User: The target is an antibiotic biosynthesis monooxygenase from Actinomycetes: MIAQIVTLQVRPGELDGFTAAIAENAAASVATEDGCLQFDVVATAADDHSFVLYERYTDEAALAAHRATDHFARWTRAVGRYVVDGSKVNTVGTVTVHRG

The starting nanobody, numbered sequentially along its chain, is: EVQLLESGGGEVQPGGSLRLSCAASGFTLGDYVMSWYRQAPGKQREWVSTIEIDGDTYYAESVKGRFTISRDNAKNTLYLQMSSLRAEDTAVYYCARNGYEFGTFPDSGPRFVWGQGTLVTVKP

Predicted structure:
């Protein structure tokens, strides 16, 4: 089981567009991908333009399949419009302890 | 018509290097998430590497540190630079575009446009 953790900053004035785009990606990921176990979008407490995405996948192949979907491609295009250039950082890791 | 044409495969000794190319036509490669997959004889096709539209790159653990995905948008071409090759890297390598054409939500899962593949053989 692996997790992808994404941190990013949303451009001024783009929160609504960002929220719609990531909500679509999150919903489609959980609904249509057998290997997507969880997709949380977290607004950080100190900055309403800073977000953390917490995503869990069954394995490496499942995360690769996620990146091959149409909803991921739509999300990736949305990043160029709504997210501050260079602010998106992806970290992938093995989940060693899970309590749900 | 959308087409992907891989090249650069061949035989190589262990520890050697190869550069695979994937020429895209019928679409702008930089507007899509692009991937490399491989299939060894008798095995399922497995993911190797992905480059996102924003340029972020990802690698399977089995190839991390040895393989590099890149693209040249002016040539509309995807690359896979392979180094420190091992016998277990022997496979047909496929270039893949995600199958984004039009979106109705929810999607039916991953879709691909595939190339025909190029064979890489790492001698024992």
């Amino acid at each position: 089981m692996i997790a992808q953790i994404v941190t990013l900053q949303v451009r001024p004035g783009e929160l609504d567009g960002f929220t719609a785009a990531i909500a679509e990606n999150a919903a489609a990921s959980v609904a249509t991908e057998d290997g997507c176990l969880q997709f949380d979008v977290v607004a950080t407490a100190a900055d309403d333009h800073s977000f953390v995405l917490y995503e869990r996948y069954t394995d490496e192949a499942a995360l690769a399949a996620h990146r091959a979907t149409d909803h991921f491609a739509r999300w990736t295009r949305a990043v160029g419009r709504y997210v501050v250039d260079g602010s998106k950082v992806n970290t992938v890791g093995t989940v060693t302890v899970h309590r749900g | 018509e959308v087409q992907l044409l891989e090249s650069g495969g061949g035989e190589v000794q262990p520890g050697g290097s190869l550069r695979l190319s994937c020429a895209a036509s019928g679409f702008t490669l930089g507007d899509y998430v692009m991937s490399w997959y491989r299939q060894a004889p008798g095995k399922q096709r497995e993911w190797v590497s992905t480059i996102e539209i924003d340029g972020d790159t990802y690698y399977a653990e089995s190839v991390k540190g040895r393989f590099t995905i890149s693209r040249d948008n002016a040539k509309n071409t995807l690359y896979l630079q392979m180094s420190s090759l091992r016998a277990e890297d022997t496979a047909v390598y496929y270039c893949a575009r995600n199958g984004y054409e039009f979106g109705t939500f929810p999607d039916s899962g991953p879709r691909f446009v595939w190339g025909q593949g190029t064979l890489v053989t790492v001698k024992p």

Model: Nothing here is measured; every structure and every effect on binding is a prediction.

User: Does swapping the binder's Asn98 to Val gain or lose affinity?

Model: It is predicted to lose a great deal. Asn98, in CDR3, rests against the target's Ala68, and with valine the binder has no reliable modelled position. Valine branches close to the backbone and lacks the polar amide, so either shape or chemistry could be responsible. The starting design remains the baseline.

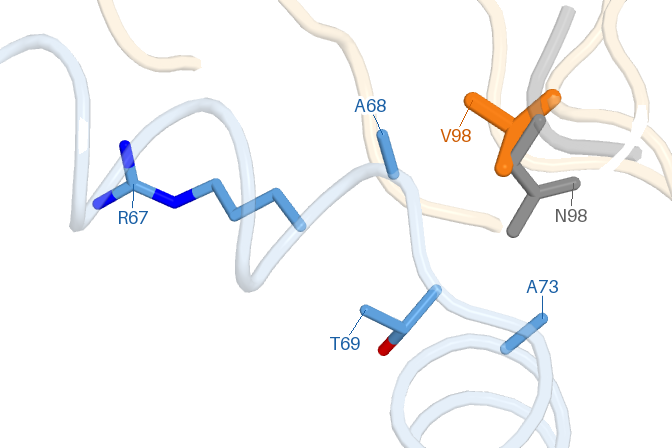
Asn98 to Val, with the old side chain gray, the new one orange, and target residues Arg67, Ala68, Thr69 and Ala73 blue. These views use one predicted model apiece and draw its polar contacts as dashes; the discussion ignores those that don't recur across predictions.

User: Is Tyr58 to Gln likely to harm binding?

Model: Yes, it is predicted to be harmful. In CDR2, Tyr58 lies against the target's Arg67 and Asn90 and hydrogen-bonds to the latter. The variant cannot be placed with confidence. Glutamine can still form hydrogen bonds, which suggests that the ring's reach or flat surface matters.

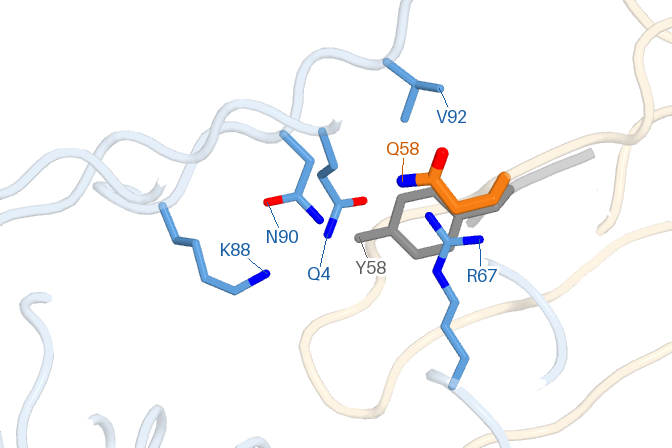
Tyr58 to Gln, with target residues including Arg67, Lys88 and Asn90.

User: How would binding shift if the binder took on Glu52 to Leu?

Model: It is expected to weaken sharply. Glu52, in CDR2, touches the target's Phe72 and forms a salt bridge with its Lys88. Leucine might suit the aromatic neighbour but cannot pair with a charge. No dependable complex emerges, so that explanation is tentative.

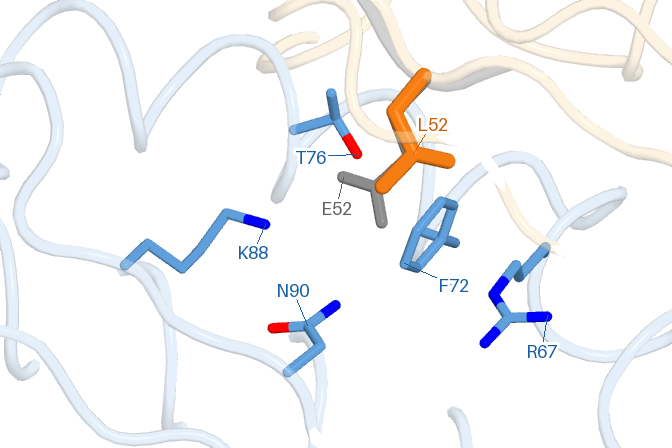
Glu52 to Leu, overlaid on the baseline pose near target Phe72, Thr76 and Lys88.

User: Would replacing the baseline with the Asp54 to Asn variant improve our hit?

Model: Yes, it is a large predicted improvement and becomes the baseline. This CDR2 residue gives up a salt bridge with the target's Lys88 and now only grazes that lysine, Thr76 and Val79. Elsewhere, the binder's Arg111 gains a backbone hydrogen bond with target Ala68 and contact with Asp70, while the binder's Tyr100 leaves target Ala73. A neutral amide may be easier than a charge to shield from water here, letting the binder settle differently.

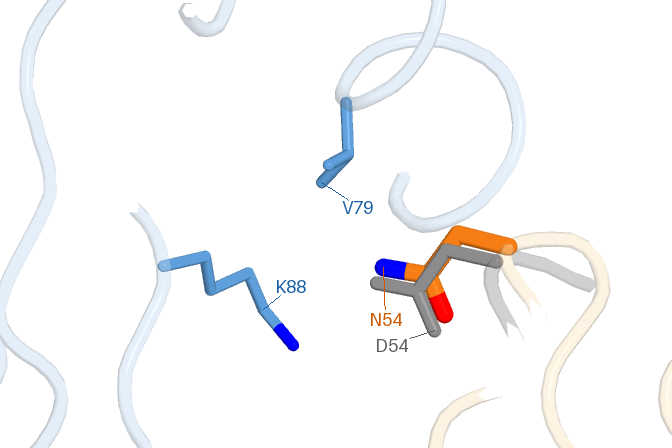
Asp54 to Asn, with target Val79 and Lys88.

User: Does the Ser108 to Gly variant gain or lose affinity against this baseline?

Model: It loses heavily in the prediction. Ser108, in CDR3, only brushes the target's Thr32, yet the variant has no trustworthy bound arrangement. That faint contact does not explain the loss; glycine may make the loop too flexible.

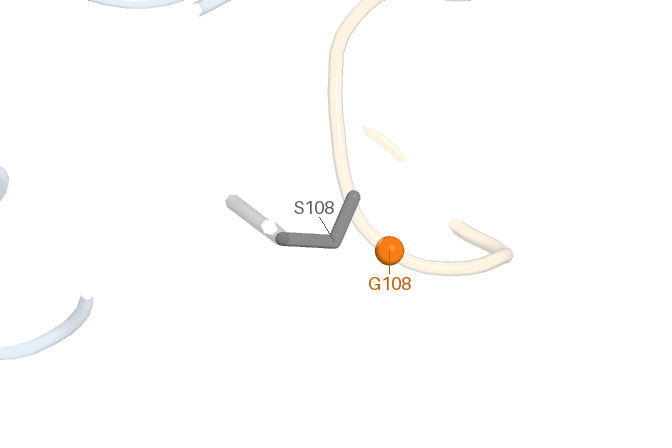
Ser108 to Gly, overlaid on the baseline pose, with no target residue close enough to draw.

User: Are Val33 to Arg and Tyr58 to Gln together likely to be harmful?

Model: Yes, the predicted harm is severe. Val33, in CDR1, sits against the target's Phe72, while Tyr58 meets the target's Arg67 and Asn90. With both swapped, the docking becomes uncertain. A long, charged arginine may fit poorly beside Phe72, but its share is unclear, since the glutamine swap is already unfavorable in the starting design.

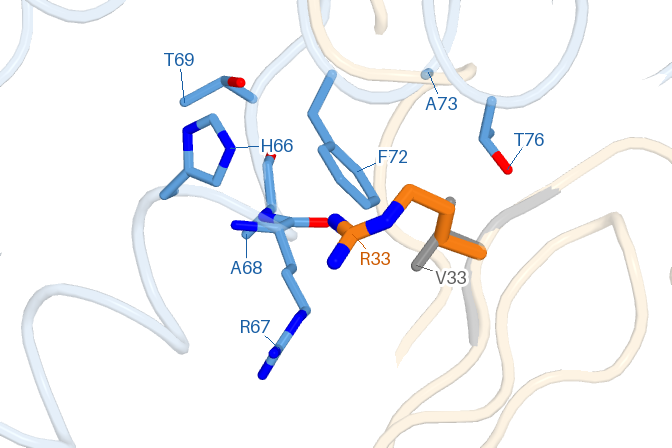
Val33 to Arg, overlaid on the baseline pose near target Arg67, Phe72 and Ala73.

User: What would Asn98 to Trp do to binding?

Model: Modelled binding weakens greatly. In this baseline, Asn98 touches the target's Ala68 and hydrogen-bonds to the backbone of its Arg67. Tryptophan yields no convincing complex, perhaps because its double ring cannot fit so close to the target's helix.

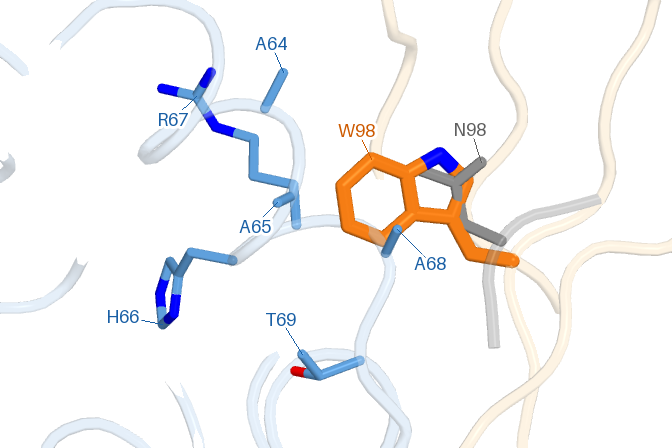
Asn98 to Trp, overlaid on the baseline pose beside target Ala64 through Thr69.

User: Would a variant with Ile53 to Gln and Tyr58 to Met improve our hit?

Model: No, it is a major predicted setback. Ile53 lies against the target's Thr76 and Arg77, and Tyr58 against its Arg67 and Asn90. The swaps take a branched hydrophobic group and an aromatic ring out of CDR2, and the binder finds no reliable placement. Either loss could matter, and their effects cannot be separated.

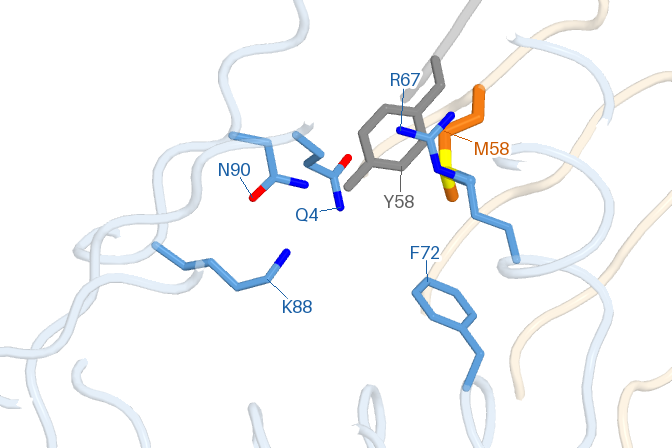
Tyr58 to Met, with target residues including Arg67, Phe72 and Asn90.

User: Does Tyr58 to Glu gain or lose affinity?

Model: It is computed to lose substantially. No credible arrangement replaces the tyrosine's contacts with target Arg67 and Asn90. An acid beside an arginine might look attractive, but, as with glutamine, the missing ring may count for more than any new polar interaction.

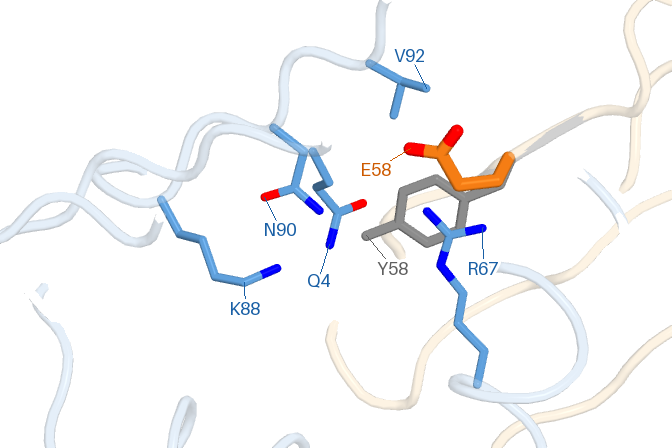
Tyr58 to Glu, overlaid on the baseline pose near target Arg67, Lys88 and Asn90.

User: Is combining Tyr100 to Ser with Phe102 to Gln likely to harm binding?

Model: No, it is predicted to help, and both CDR3 swaps enter the baseline. Ser100 keeps the backbone hydrogen bond to the target's Asp70, which needs no ring. Phe102 only skims target Arg77, and Gln102 makes no lasting contact. The binder's Glu101 now settles against target Arg74, while its Thr50 loses its packing against target Arg67. Shedding bulk may let the loop sit better, though neither swap can be credited alone.

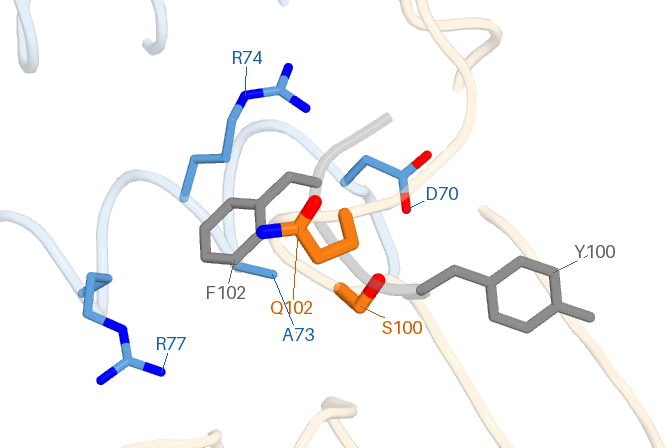
Tyr100 to Ser and Phe102 to Gln, with target Asp70, Ala73, Arg74 and Arg77.

User: How would binding shift with Gly30 to Asp?

Model: It is expected to strengthen, and the swap is carried forward. Gly30, in CDR1, has no persistent contact, whereas aspartate just reaches the target's Arg77. So light a touch explains little, but longer-range attraction between the opposite charges may contribute.

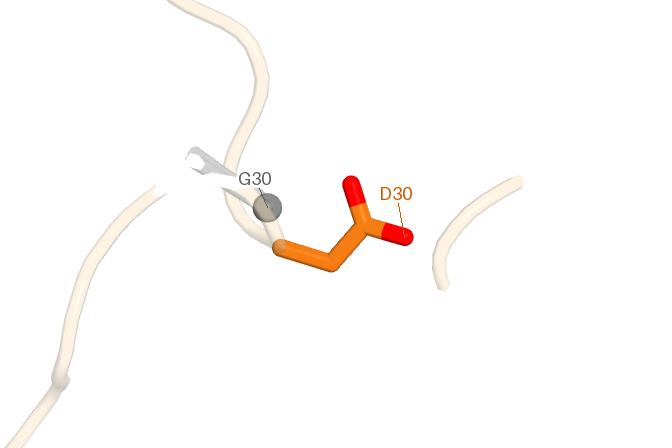
Gly30 to Asp, with no target residue near enough to draw.

User: Would adding Ser108 to Gly to this newer baseline improve our hit?

Model: No, it is again a large predicted setback. Neither residue steadily touches the target here, but contacts change elsewhere. The binder's Val33 leaves target Phe72, and the binder's Asp107 loses a hydrogen bond to target His71, although it also escapes the like charge of target Asp70. This suggests that serine helps hold CDR3 in shape.

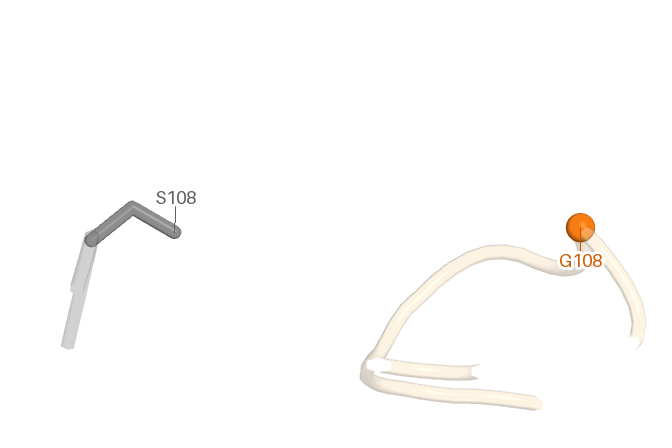
Ser108 to Gly, with the baseline binder laid onto the variant's pose and no target residue close enough to draw.

User: Does the Asp56 to Tyr variant gain or lose affinity?

Model: Its predicted affinity falls steeply. Asp56, in CDR2, makes only glancing contact with the target's Lys88, and the variant cannot be docked reliably. Lost charge attraction or added bulk could be responsible; the contacts do not settle it.

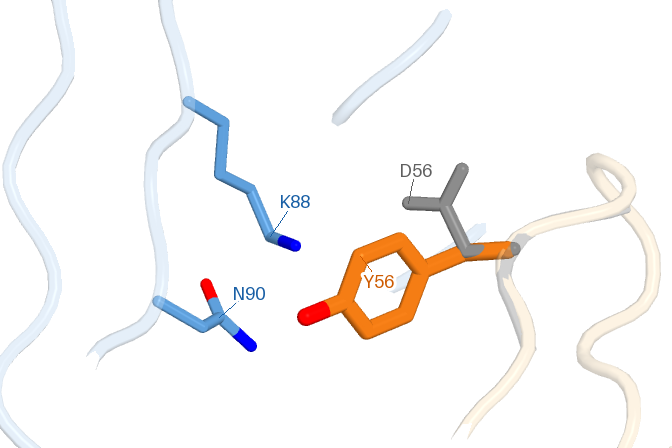
Asp56 to Tyr, overlaid on the baseline pose near target Lys88 and Asn90.

User: Is Asn98 to Gly together with Arg111 to Tyr likely to be harmful?

Model: Yes, it is predicted to be very harmful. Both CDR3 residues meet the target's Ala68, and Arg111 also lies against target Asp70 and forms a salt bridge with it. Glycine removes a side chain, tyrosine cannot supply the positive charge, and no well-defined complex results. The blame cannot be assigned to either alone.

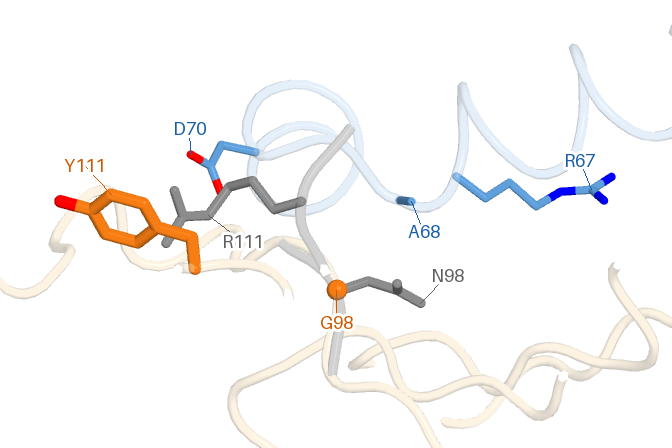
Arg111 to Tyr and Asn98 to Gly, overlaid on the baseline pose near target Arg67, Ala68 and Asp70.

User: How would binding respond to Thr50 to Ile?

Model: It is predicted to weaken markedly. Thr50, in CDR2, hardly reaches the target's Arg67. Isoleucine makes fuller contact, but the binder shifts: its Glu52 leaves target Thr76 and its Ile53 leaves target Ala73. The binder's Asp107 also moves away from target Asp70, apparently too little relief to compensate. One closer contact seems to cost the wider fit.

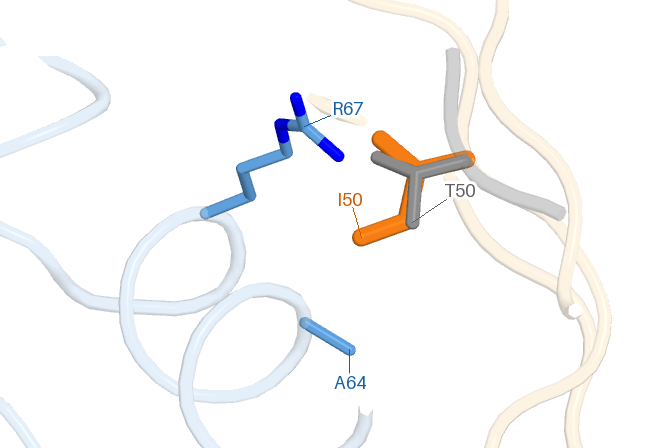
Thr50 to Ile, with target Ala64 and Arg67.

User: Would trading the baseline for the Asn98 to Tyr variant improve our hit?

Model: No, the computed setback is large. Asn98 nestles against the target's Ala68, and tyrosine leaves the binding position unresolved. Taken with valine and tryptophan, this suggests a tight site suited to a compact, polar side chain.

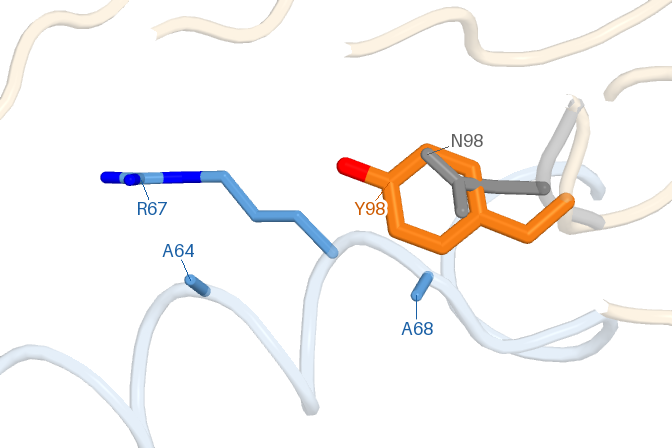
Asn98 to Tyr, overlaid on the baseline pose near target Ala64, Arg67 and Ala68.

User: Does Phe112 to Met gain or lose affinity?

Model: Neither; predicted affinity is about the same, and the baseline keeps Phe112. This CDR3 ring rests on the target's Ala68, which methionine only grazes, and the binder's Pro110 loses its contact with target Thr69. Those contacts appear to contribute little.

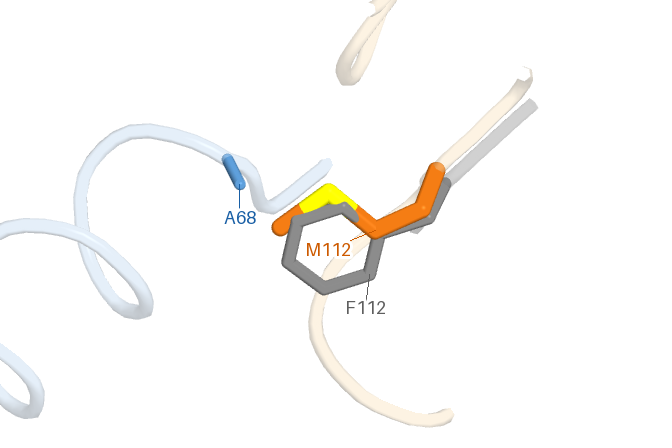
Phe112 to Met, with target Ala68.

User: Which design comes out best, and what does this target want from a binder?

Model: The best carries Gly30 to Asp, Asp54 to Asn, Tyr100 to Ser and Phe102 to Gln. Its complex is confidently modelled, and it is predicted to bind far better than the start.

Its sequence is: EVQLLESGGGEVQPGGSLRLSCAASGFTLDDYVMSWYRQAPGKQREWVSTIEINGDTYYAESVKGRFTISRDNAKNTLYLQMSSLRAEDTAVYYCARNGSEQGTFPDSGPRFVWGQGTLVTVKP

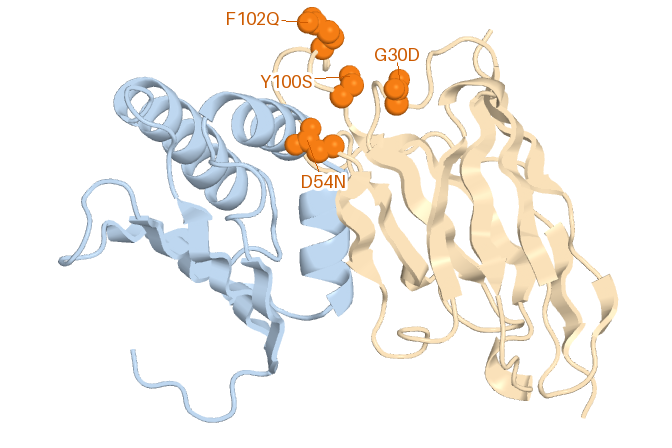
The final complex, with the target pale blue, the binder pale orange and the side chains that differ from the start as orange spheres.

The predictions favor a binder that fits closely against the target's largely helical surface from Glu60 to Arg77. In CDR3, Gly99 and Arg111 form backbone hydrogen bonds with target Ala68, and Ser100 uses its backbone to bond to target Asp70. Complementary charges surround them: the binder's Arg111 pairs with target Asp70, its Asp107 with target Arg74, and its Asp31 and Glu101 with target Arg77. Nonpolar contact comes from the binder's Val33 on target Phe72 and Ala73, its Ile53 on target Ala73 and Arg77, and its framework Trp47 on target Glu60 and Ala64.

On the binder, the predictions favor a compact amide at 98, tyrosine at 58 against target Arg67, and glutamate at 52 against target Phe72 and Thr76. They prefer an acid at 30 but a neutral amide at 54, which in the final model hydrogen-bonds to the backbone of target Thr76. Smaller polar residues at 100 and 102 are favored as a pair, and 112 tolerates methionine.

They disfavor large rings or valine at 98, removing the ring at 58, leucine at 52, tyrosine at 56, isoleucine at 50 and glycine at 108. The original residues at 50, 56 and 108 scarcely touch the target, so a lack of contact does not make a position safe to change.